# Side-chain swaps in a minibinder against a bacterial cytochrome c domain-containing protein

Target sequence: MFRLSARYAFLASSALWLQPSMAAADDTQIARGEYLVTIGGCNDCHTPGYFFGKPDTSRFLGGSDVGFEIPGQGVFVGRNITPDKETGIGGWTREEIVTALQTGQRPDGRVLAPIMPWHAFAQLTEEDVTSIAVFLQSLKPVSNHVPGPFKPGEKVSTFLFRILPPGETAATAPN

Starting binder, 64 residues: NLLLAKYPNLSLNFPGEKKKLEPAIQSRKFLVSEEKKRDPSKRFRIIPTYDPKEKTGSVDVLLQ

Modelled complex:
């Protein structure tokens, strides 16, 4: 194929030159993605121990140990978003990661709960959301099975966050 | 951490033994301290409870 006439080889080379910019930007993309993940607070909901003041850095973004209740919808536990194939997103393409961030739609057809704030991430530029996906794909895989989601009324085995109505106290009596 | 900025009234619940209450309290103090750095005018109340019959605990954070 490259041994075509010199005229055809120039055309093939031109097409290849139109694509190398994506590969050349990987280190810059990773740094941008890390910044966006940091300010977006992904570590809070996707790293075990974060809510207890001691995040487990050996399992960075390897799945939460805290579930979040959405009334009427159930309890959602932050998934393992490392590139582990069995327990994380290692089986996802970059485009599938971007689609999940922009629309909440997972490759398996489940739509992410809005506590994973895909409505806000939909406002990211294509370049920035792609940088997040590239960064996630660059992580060390963490093997960690995350429980849930849990249906309304289902027993929850994790610590559970519940969002209280303004001015509400669930327990008014002192212990 | 922006959790208390967006949802200033939260409950952290857990099943199991009363000894889990203390690390839950410390986690709530951490969240409150982070939010007070961002907005020192906010005041929060932390209310821990434990139900020994149900073997469940709760730590509520309430914006005053």
């Amino acid at each position: 194929m490259f041994r075509l006439s010199a005229r055809y080889a120039f055309l093939a080379s031109s097409a290849l030159w139109l694509q190398p910019s994506m590969a050349a930007a990987d280190d810059t993309q990773i740094a941008r993605g890390e910044y966006l993940v940091t300010i977006g607070g992904c570590n809070d909901c996707h790293t075990p121990g974060y809510f207890f003041g001691k995040p487990d850095t050996s399992r960075f973004l390897g799945g939460s140990d805290v579930g979040f209740e959405i009334p009427g919808q159930g309890v959602f536990v932050g998934r393992n978003i490392t590139p582990d194939k069995e327990t994380g997103i290692g089986g996802w393409t970059r485009e599938e990661i971007v689609t999940a961030l922009q629309t909440g739609q997972r490759p398996d057809g489940r739509v992410l709960a809005p506590i994973m704030p895909w409505h806000a991430f939909a406002q990211l530029t294509e370049e920035d959301v792609t940088s997040i996906a590239v960064f996630l794909q660059s992580l060390k895989p963490v093997s960690n099975h995350v429980p849930g989601p849990f249906k309304p009324g289902e027993k929850v085995s994790t610590f559970l966050f519940r969002i209280l109505p303004p001015g509400e106290t669930a327990a008014t009596a002192p212990n | 951490n922006l959790l208390l900025a967006k949802y200033p009234n939260l409950s952290l619940n857990f099943p199991g033994e009363k000894k889990k209450l203390e690390p839950a309290i410390q986690s709530r103090k951490f969240l409150v301290s982070e939010e007070k750095k961002r907005d020192p005018s906010k005041r929060f109340r932390i209310i821990p409870t434990y139900d020994p019959k149900e073997k469940t605990g709760s730590v509520d954070v309430l914006l005053q």

The site centres on a target strand, L160 to I163, flanked by F159 and L164, with an aromatic loop at Y50 to F52. The binder's first strand pairs with the target strand through backbone hydrogen bonds. All structures and binding effects here are computed, not measured. Each variant is built on and compared with the current lead, initially the starting binder.

## 1. F14Y+L62I

Is binding impaired by F14Y+L62I?

Prediction: Yes, severely. In the current lead, binder F14 rests against target F159, and binder L62, on the third strand, meets target T169. The variant has no reliable placement on the target. Either the added hydroxyl or the shifted branch could be responsible, and neither swap is kept.

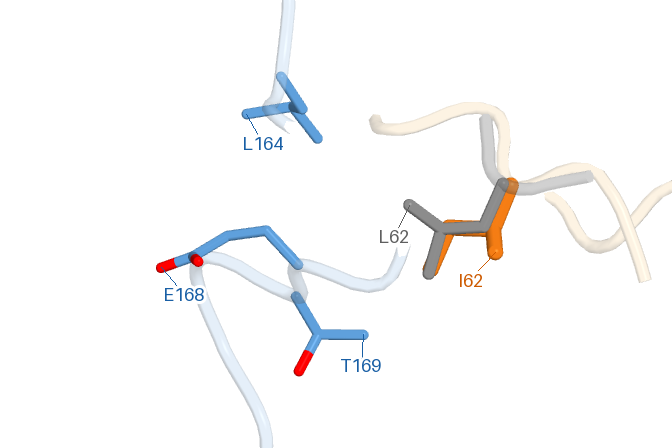
L62I overlaid on the earlier pose, with the old side chain gray, the new one orange, and target L164, E168 and T169 blue. In every panel, a dashed line is a polar contact in that particular model; the description keeps to bonds found in a majority of the models.

## 2. N1H+L12W

Does N1H+L12W affect how the binder binds the target?

Prediction: It seems to: binding weakens sharply. Binder N1, at the chain's tip, only grazes target Y50, while binder L12, in the pairing strand, lies against target F159. No convincing complex emerges after the swaps. Tryptophan may crowd the strand, though its effect is not isolated. The lead stands.

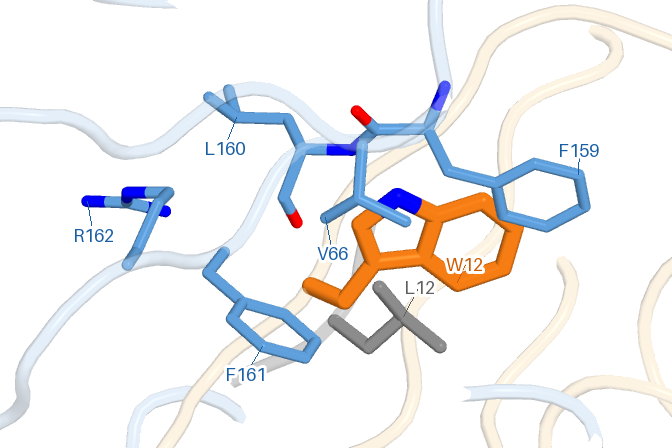
L12W overlaid on the earlier pose, beside target V66 and F159 to R162.

## 3. P48H+T49S

After P48H+T49S, does the binder bind more or less avidly?

Prediction: Far less avidly, it seems. Neither residue, both on the binder's second strand, touches the target consistently, so contacts do not explain why the variant lacks a dependable pose. Losing a rigid proline and a strand-favoring threonine might unsettle the fold. Both swaps are dropped.

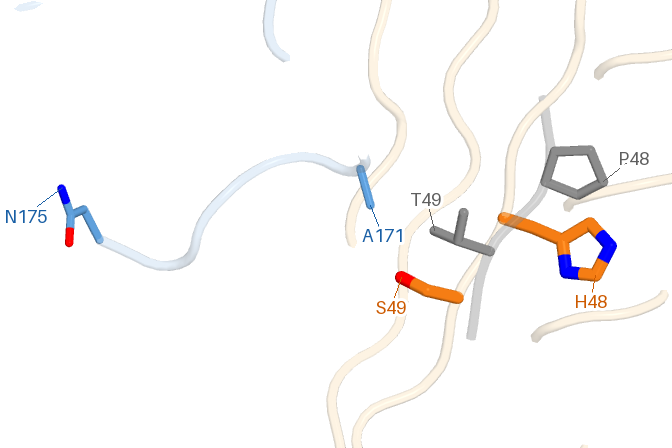
P48H+T49S, with target A171 and N175.

## 4. N13D

Does N13D impair binding?

Prediction: Yes, greatly. Binder N13, in the pairing strand, shares a backbone hydrogen bond with target L160. Aspartate could make the same bond, yet the variant cannot be placed with confidence. Its negative charge or low preference for strands may be the cost. N13 stays.

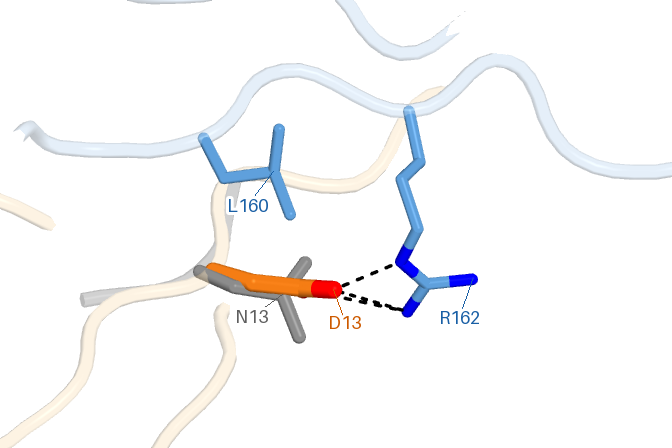
N13D, with target L160 and R162.

## 5. N1R+N9W

Can you tell me whether N1R+N9W affects binding?

Prediction: It seems to: binding becomes much weaker. Binder N9, early in the pairing strand, lies against target L164 and bonds to its backbone, while binder N1 brushes target Y50. With larger side chains at both positions, the binding mode becomes uncertain. Their effects cannot be separated, and the lead is unchanged.

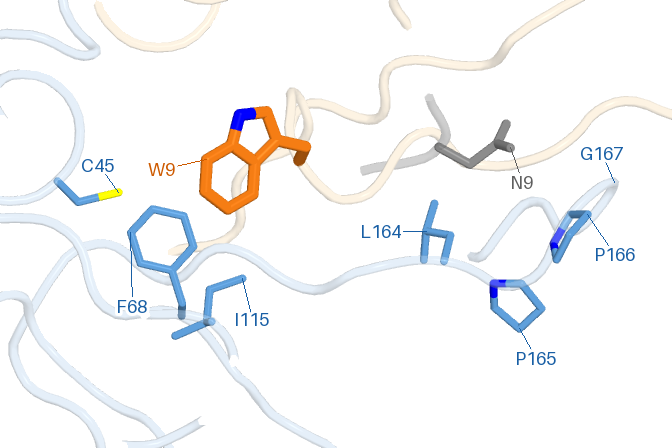
N9W overlaid on the earlier pose, with target residues including F68 and L164 to G167.

## 6. L2R+L12A

Does the binder hold on more or less avidly after L2R+L12A?

Prediction: Much less avidly, it appears. Binder L2 is a loop residue with no lasting target contact, whereas alanine at binder position 12 removes most of the side chain that meets target F159. Lost packing could explain the absence of a clear pose, but the new charge may also matter. Neither swap is retained.

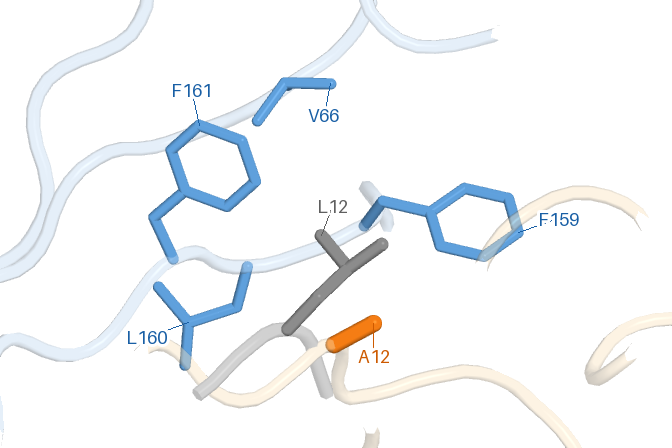
L12A overlaid on the earlier pose, with target V66, F159, L160 and F161.

## 7. N9Y

Is binding impaired by N9Y alone?

Prediction: Yes, heavily. The current lead contacts target L164 through binder N9, but the variant finds no well-defined position. Tyrosine retains the backbone groups needed for pairing, so the contacts offer no clear cause. This particular sequence may accommodate the ring poorly. The variant is set aside.

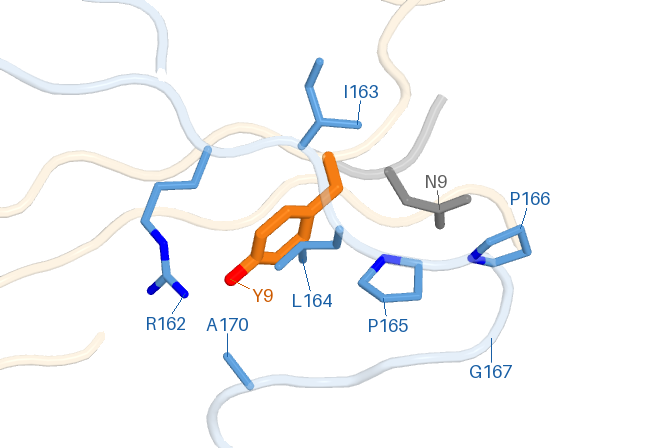
N9Y overlaid on the earlier pose, with target R162 to G167 and A170.

## 8. L3M

Does L3M make a difference to binding?

Prediction: It seems to: binding improves. In the binder's opening loop, L3 touches target F51 and F161, while M3 keeps only F161. Elsewhere, binder N1 gains a hydrogen bond to target Y50, and binder P23 and F30 reach target F52 and Y50, respectively. Flexible methionine may let the binder settle closer to the aromatic loop. This variant becomes the current lead.

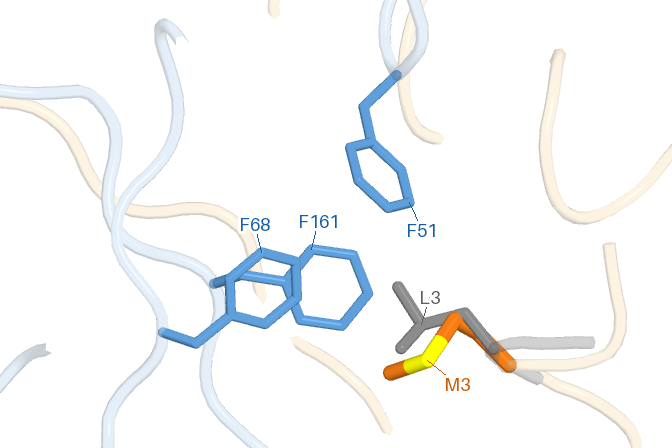
L3M, with target F51, F68 and F161.

## 9. R28M

After R28M, is the target bound more or less avidly?

Prediction: More avidly, it seems. Position 28, on the binder's first helix, contacts target F161 with either side chain. Methionine plausibly suits this hydrophobic patch because it covers the ring without bringing a charge. Binder M3 also gains contact with target F68, and binder L12 with target L160. R28M joins L3M in the lead.

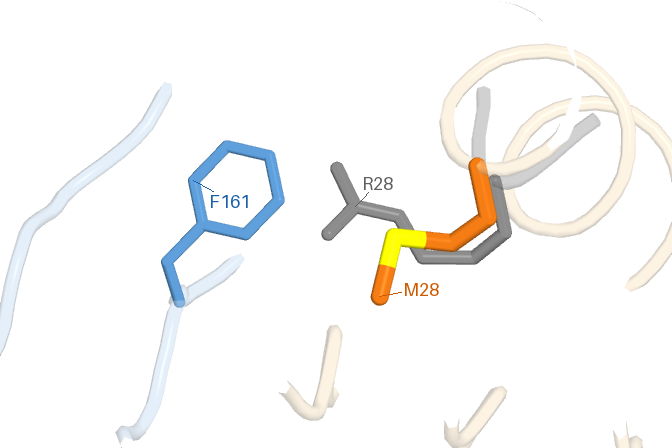
R28M, with target F161.

## 10. L12H+P15S

Does binding suffer with L12H+P15S?

Prediction: Yes, badly. In the lead's pairing strand, L12 spans target F159, L160 and F161, and binder P15 meets target S157. The variant docks differently: its H12 lies against target W118 and H119 and hydrogen-bonds to H119 and the Q102 backbone, while its S15 makes a backbone bond with target A122. These contacts apparently cannot replace the original arrangement. Both swaps are discarded.

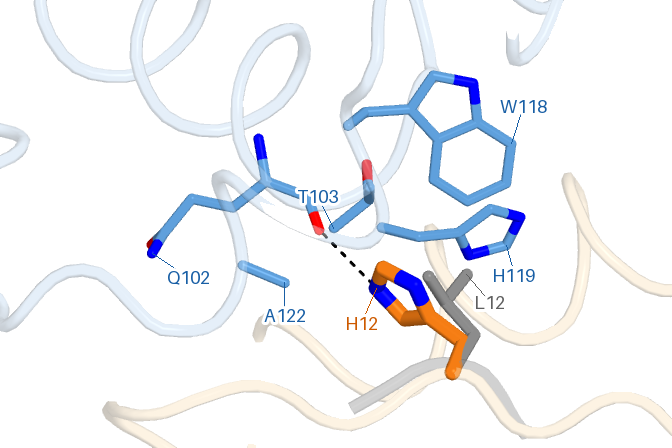
L12H with the old binder overlaid on the new pose, near target Q102, W118, H119 and A122.

## 11. L12G

Can you tell me whether L12G affects binding?

Prediction: It seems to: binding weakens. Glycine only skims target F159, L160 and F161, which leucine covers. Binder P15, K20 and P23 also lose their respective contacts with target S157, F159 and F52. This suggests that leucine both buries hydrophobic surface and helps seat other parts of the binder. L12 stays.

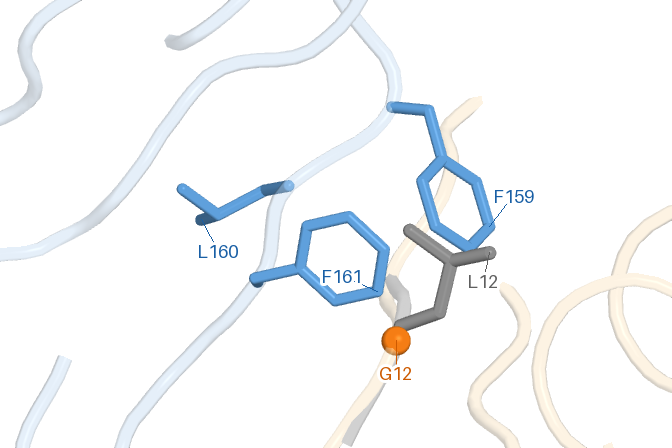
L12G, with target F159, L160 and F161.

## 12. S11I

With S11I, does the binder bind more or less avidly?

Prediction: Less avidly, it seems. This pairing-strand position keeps its backbone bond to target R162 and its contact with target L164, and isoleucine also reaches target A170. However, binder N1, M3 and D60 lose packing against target Y50, F161 and L164, respectively. The branched side chain may shift the binder enough to outweigh the local gain. The lead stands.

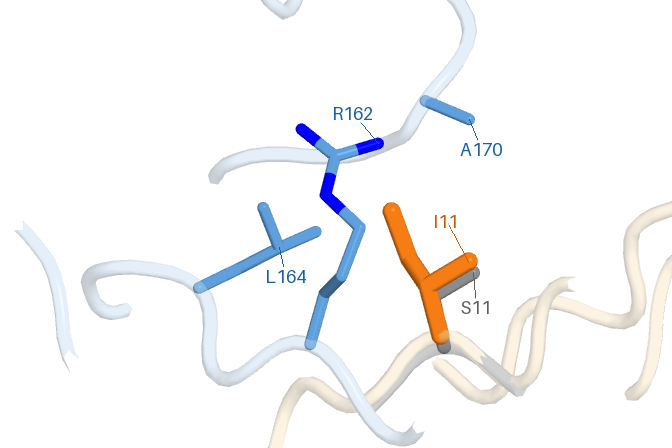
S11I, with target R162, L164 and A170.

## 13. N9Y+S11Q

Is binding impaired by N9Y+S11Q?

Prediction: Not at all; it is enhanced. Both positions keep their backbone bonds and their contact with target L164. Binder Y9 now also meets target P166, a favorable type of ring-to-ring contact. Binder Q11, long and polar, lies along target R162 and adds a hydrogen bond to it, and binder N13 touches that arginine too.

Both swaps enter the lead. N9Y alone fares poorly in variant 7, but the background now includes L3M and R28M, so the reversal cannot be credited to S11Q alone.

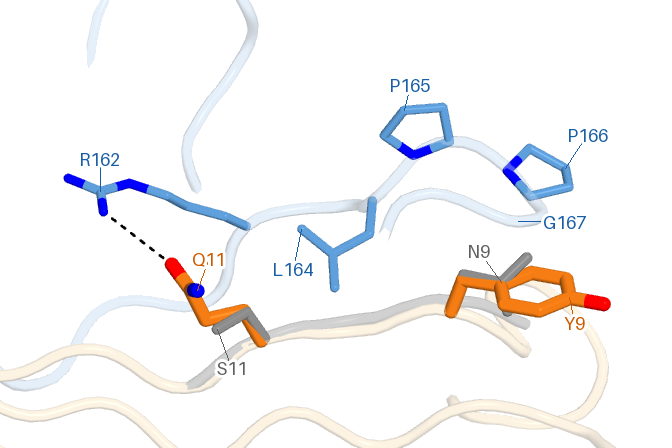
N9Y+S11Q, with target R162 and L164 to G167.

## 14. F14L

Does F14L affect how the binder binds?

Prediction: It seems to: binding weakens drastically. Binder F14 sets its ring against target F159, and with leucine there is no trustworthy pose. Hydrophobicity alone appears insufficient, and the flat aromatic shape may be what counts. F14 is retained.

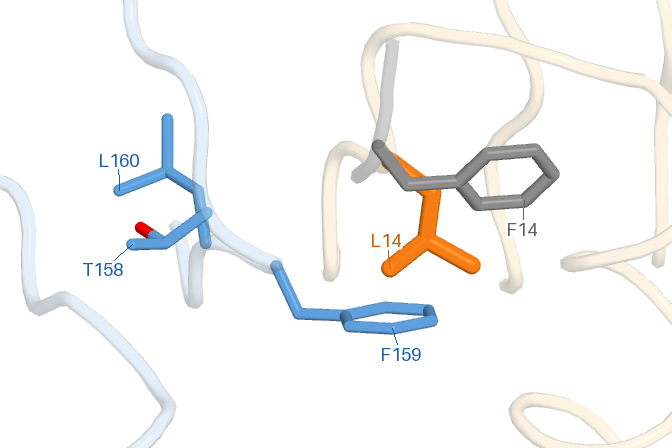
F14L overlaid on the earlier pose, with target T158, F159 and L160.

## 15. L62I

After L62I alone, is binding more or less avid?

Prediction: Apparently neither; it looks about the same. In the current lead, L62 lightly brushes target L164, E168 and T169, whereas isoleucine rests against T169. The lead keeps L62. This tolerance points to F14Y as the likelier problem in variant 1, although the backgrounds differ.

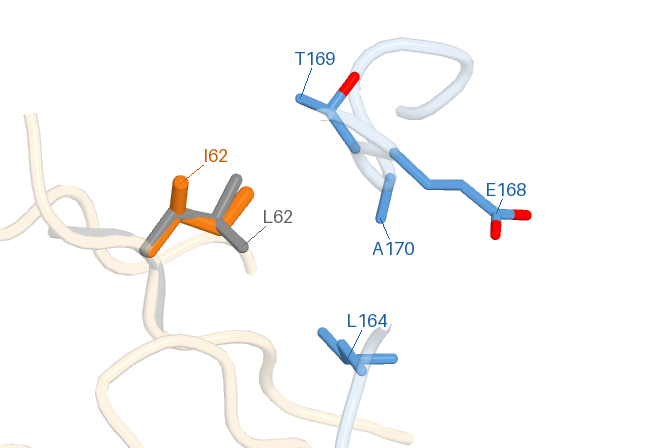
L62I, with target L164, E168, T169 and A170.

## 16. Y7A

Does Y7A impair binding?

Prediction: Yes, it does. Alanine in the binder's opening loop still touches target I163, but presumably covers less of it than tyrosine does. Binder D60 loses contact with target L164, and a new hydrogen bond from binder N13 to target R162 apparently does not compensate. Y7 stays.

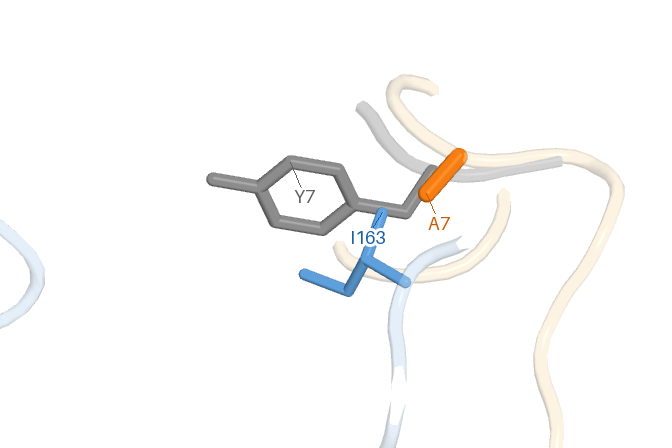
Y7A, with target I163.

## What does this target want from a binder?

The best design carries L3M+N9Y+S11Q+R28M. It is predicted to bind far better than the starting binder, with a confidently modelled interface.

Final sequence: NLMLAKYPYLQLNFPGEKKKLEPAIQSMKFLVSEEKKRDPSKRFRIIPTYDPKEKTGSVDVLLQ

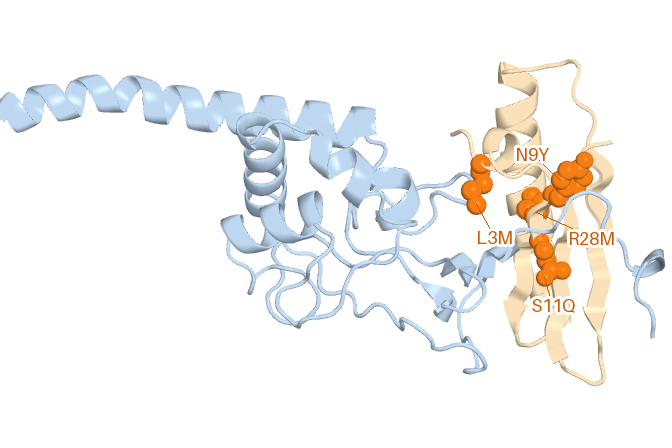
The whole final complex, with the target pale blue, the binder pale orange, and side chains that differ from the start as orange spheres.

The predictions favor a binder strand whose backbone at positions 9, 11 and 13 pairs with target L164, R162 and L160. Around it they favor well-fitted hydrophobic side chains: binder L12 across target F159 to F161, binder F14 on target F159, and binder Y7 on target I163. Flexible, uncharged methionines at binder positions 3 and 28 suit target F161, while the binder's helix covers the target's aromatic loop. In that setting, binder Y9 and Q11 are favored together, offering a ring to target P166 and a polar partner to target R162.

The predictions disfavor stripping the side chain from binder position 7 or 12, leucine at 14, aspartate at 13 and isoleucine at 11. Every tested variant that replaces binder L12 or F14 fares worse, as does P48H+T49S despite lying outside the steady contacts. Binder position 62 tolerates either leucine or isoleucine, while tyrosine at 9 is disfavored as a lone swap in the starting binder.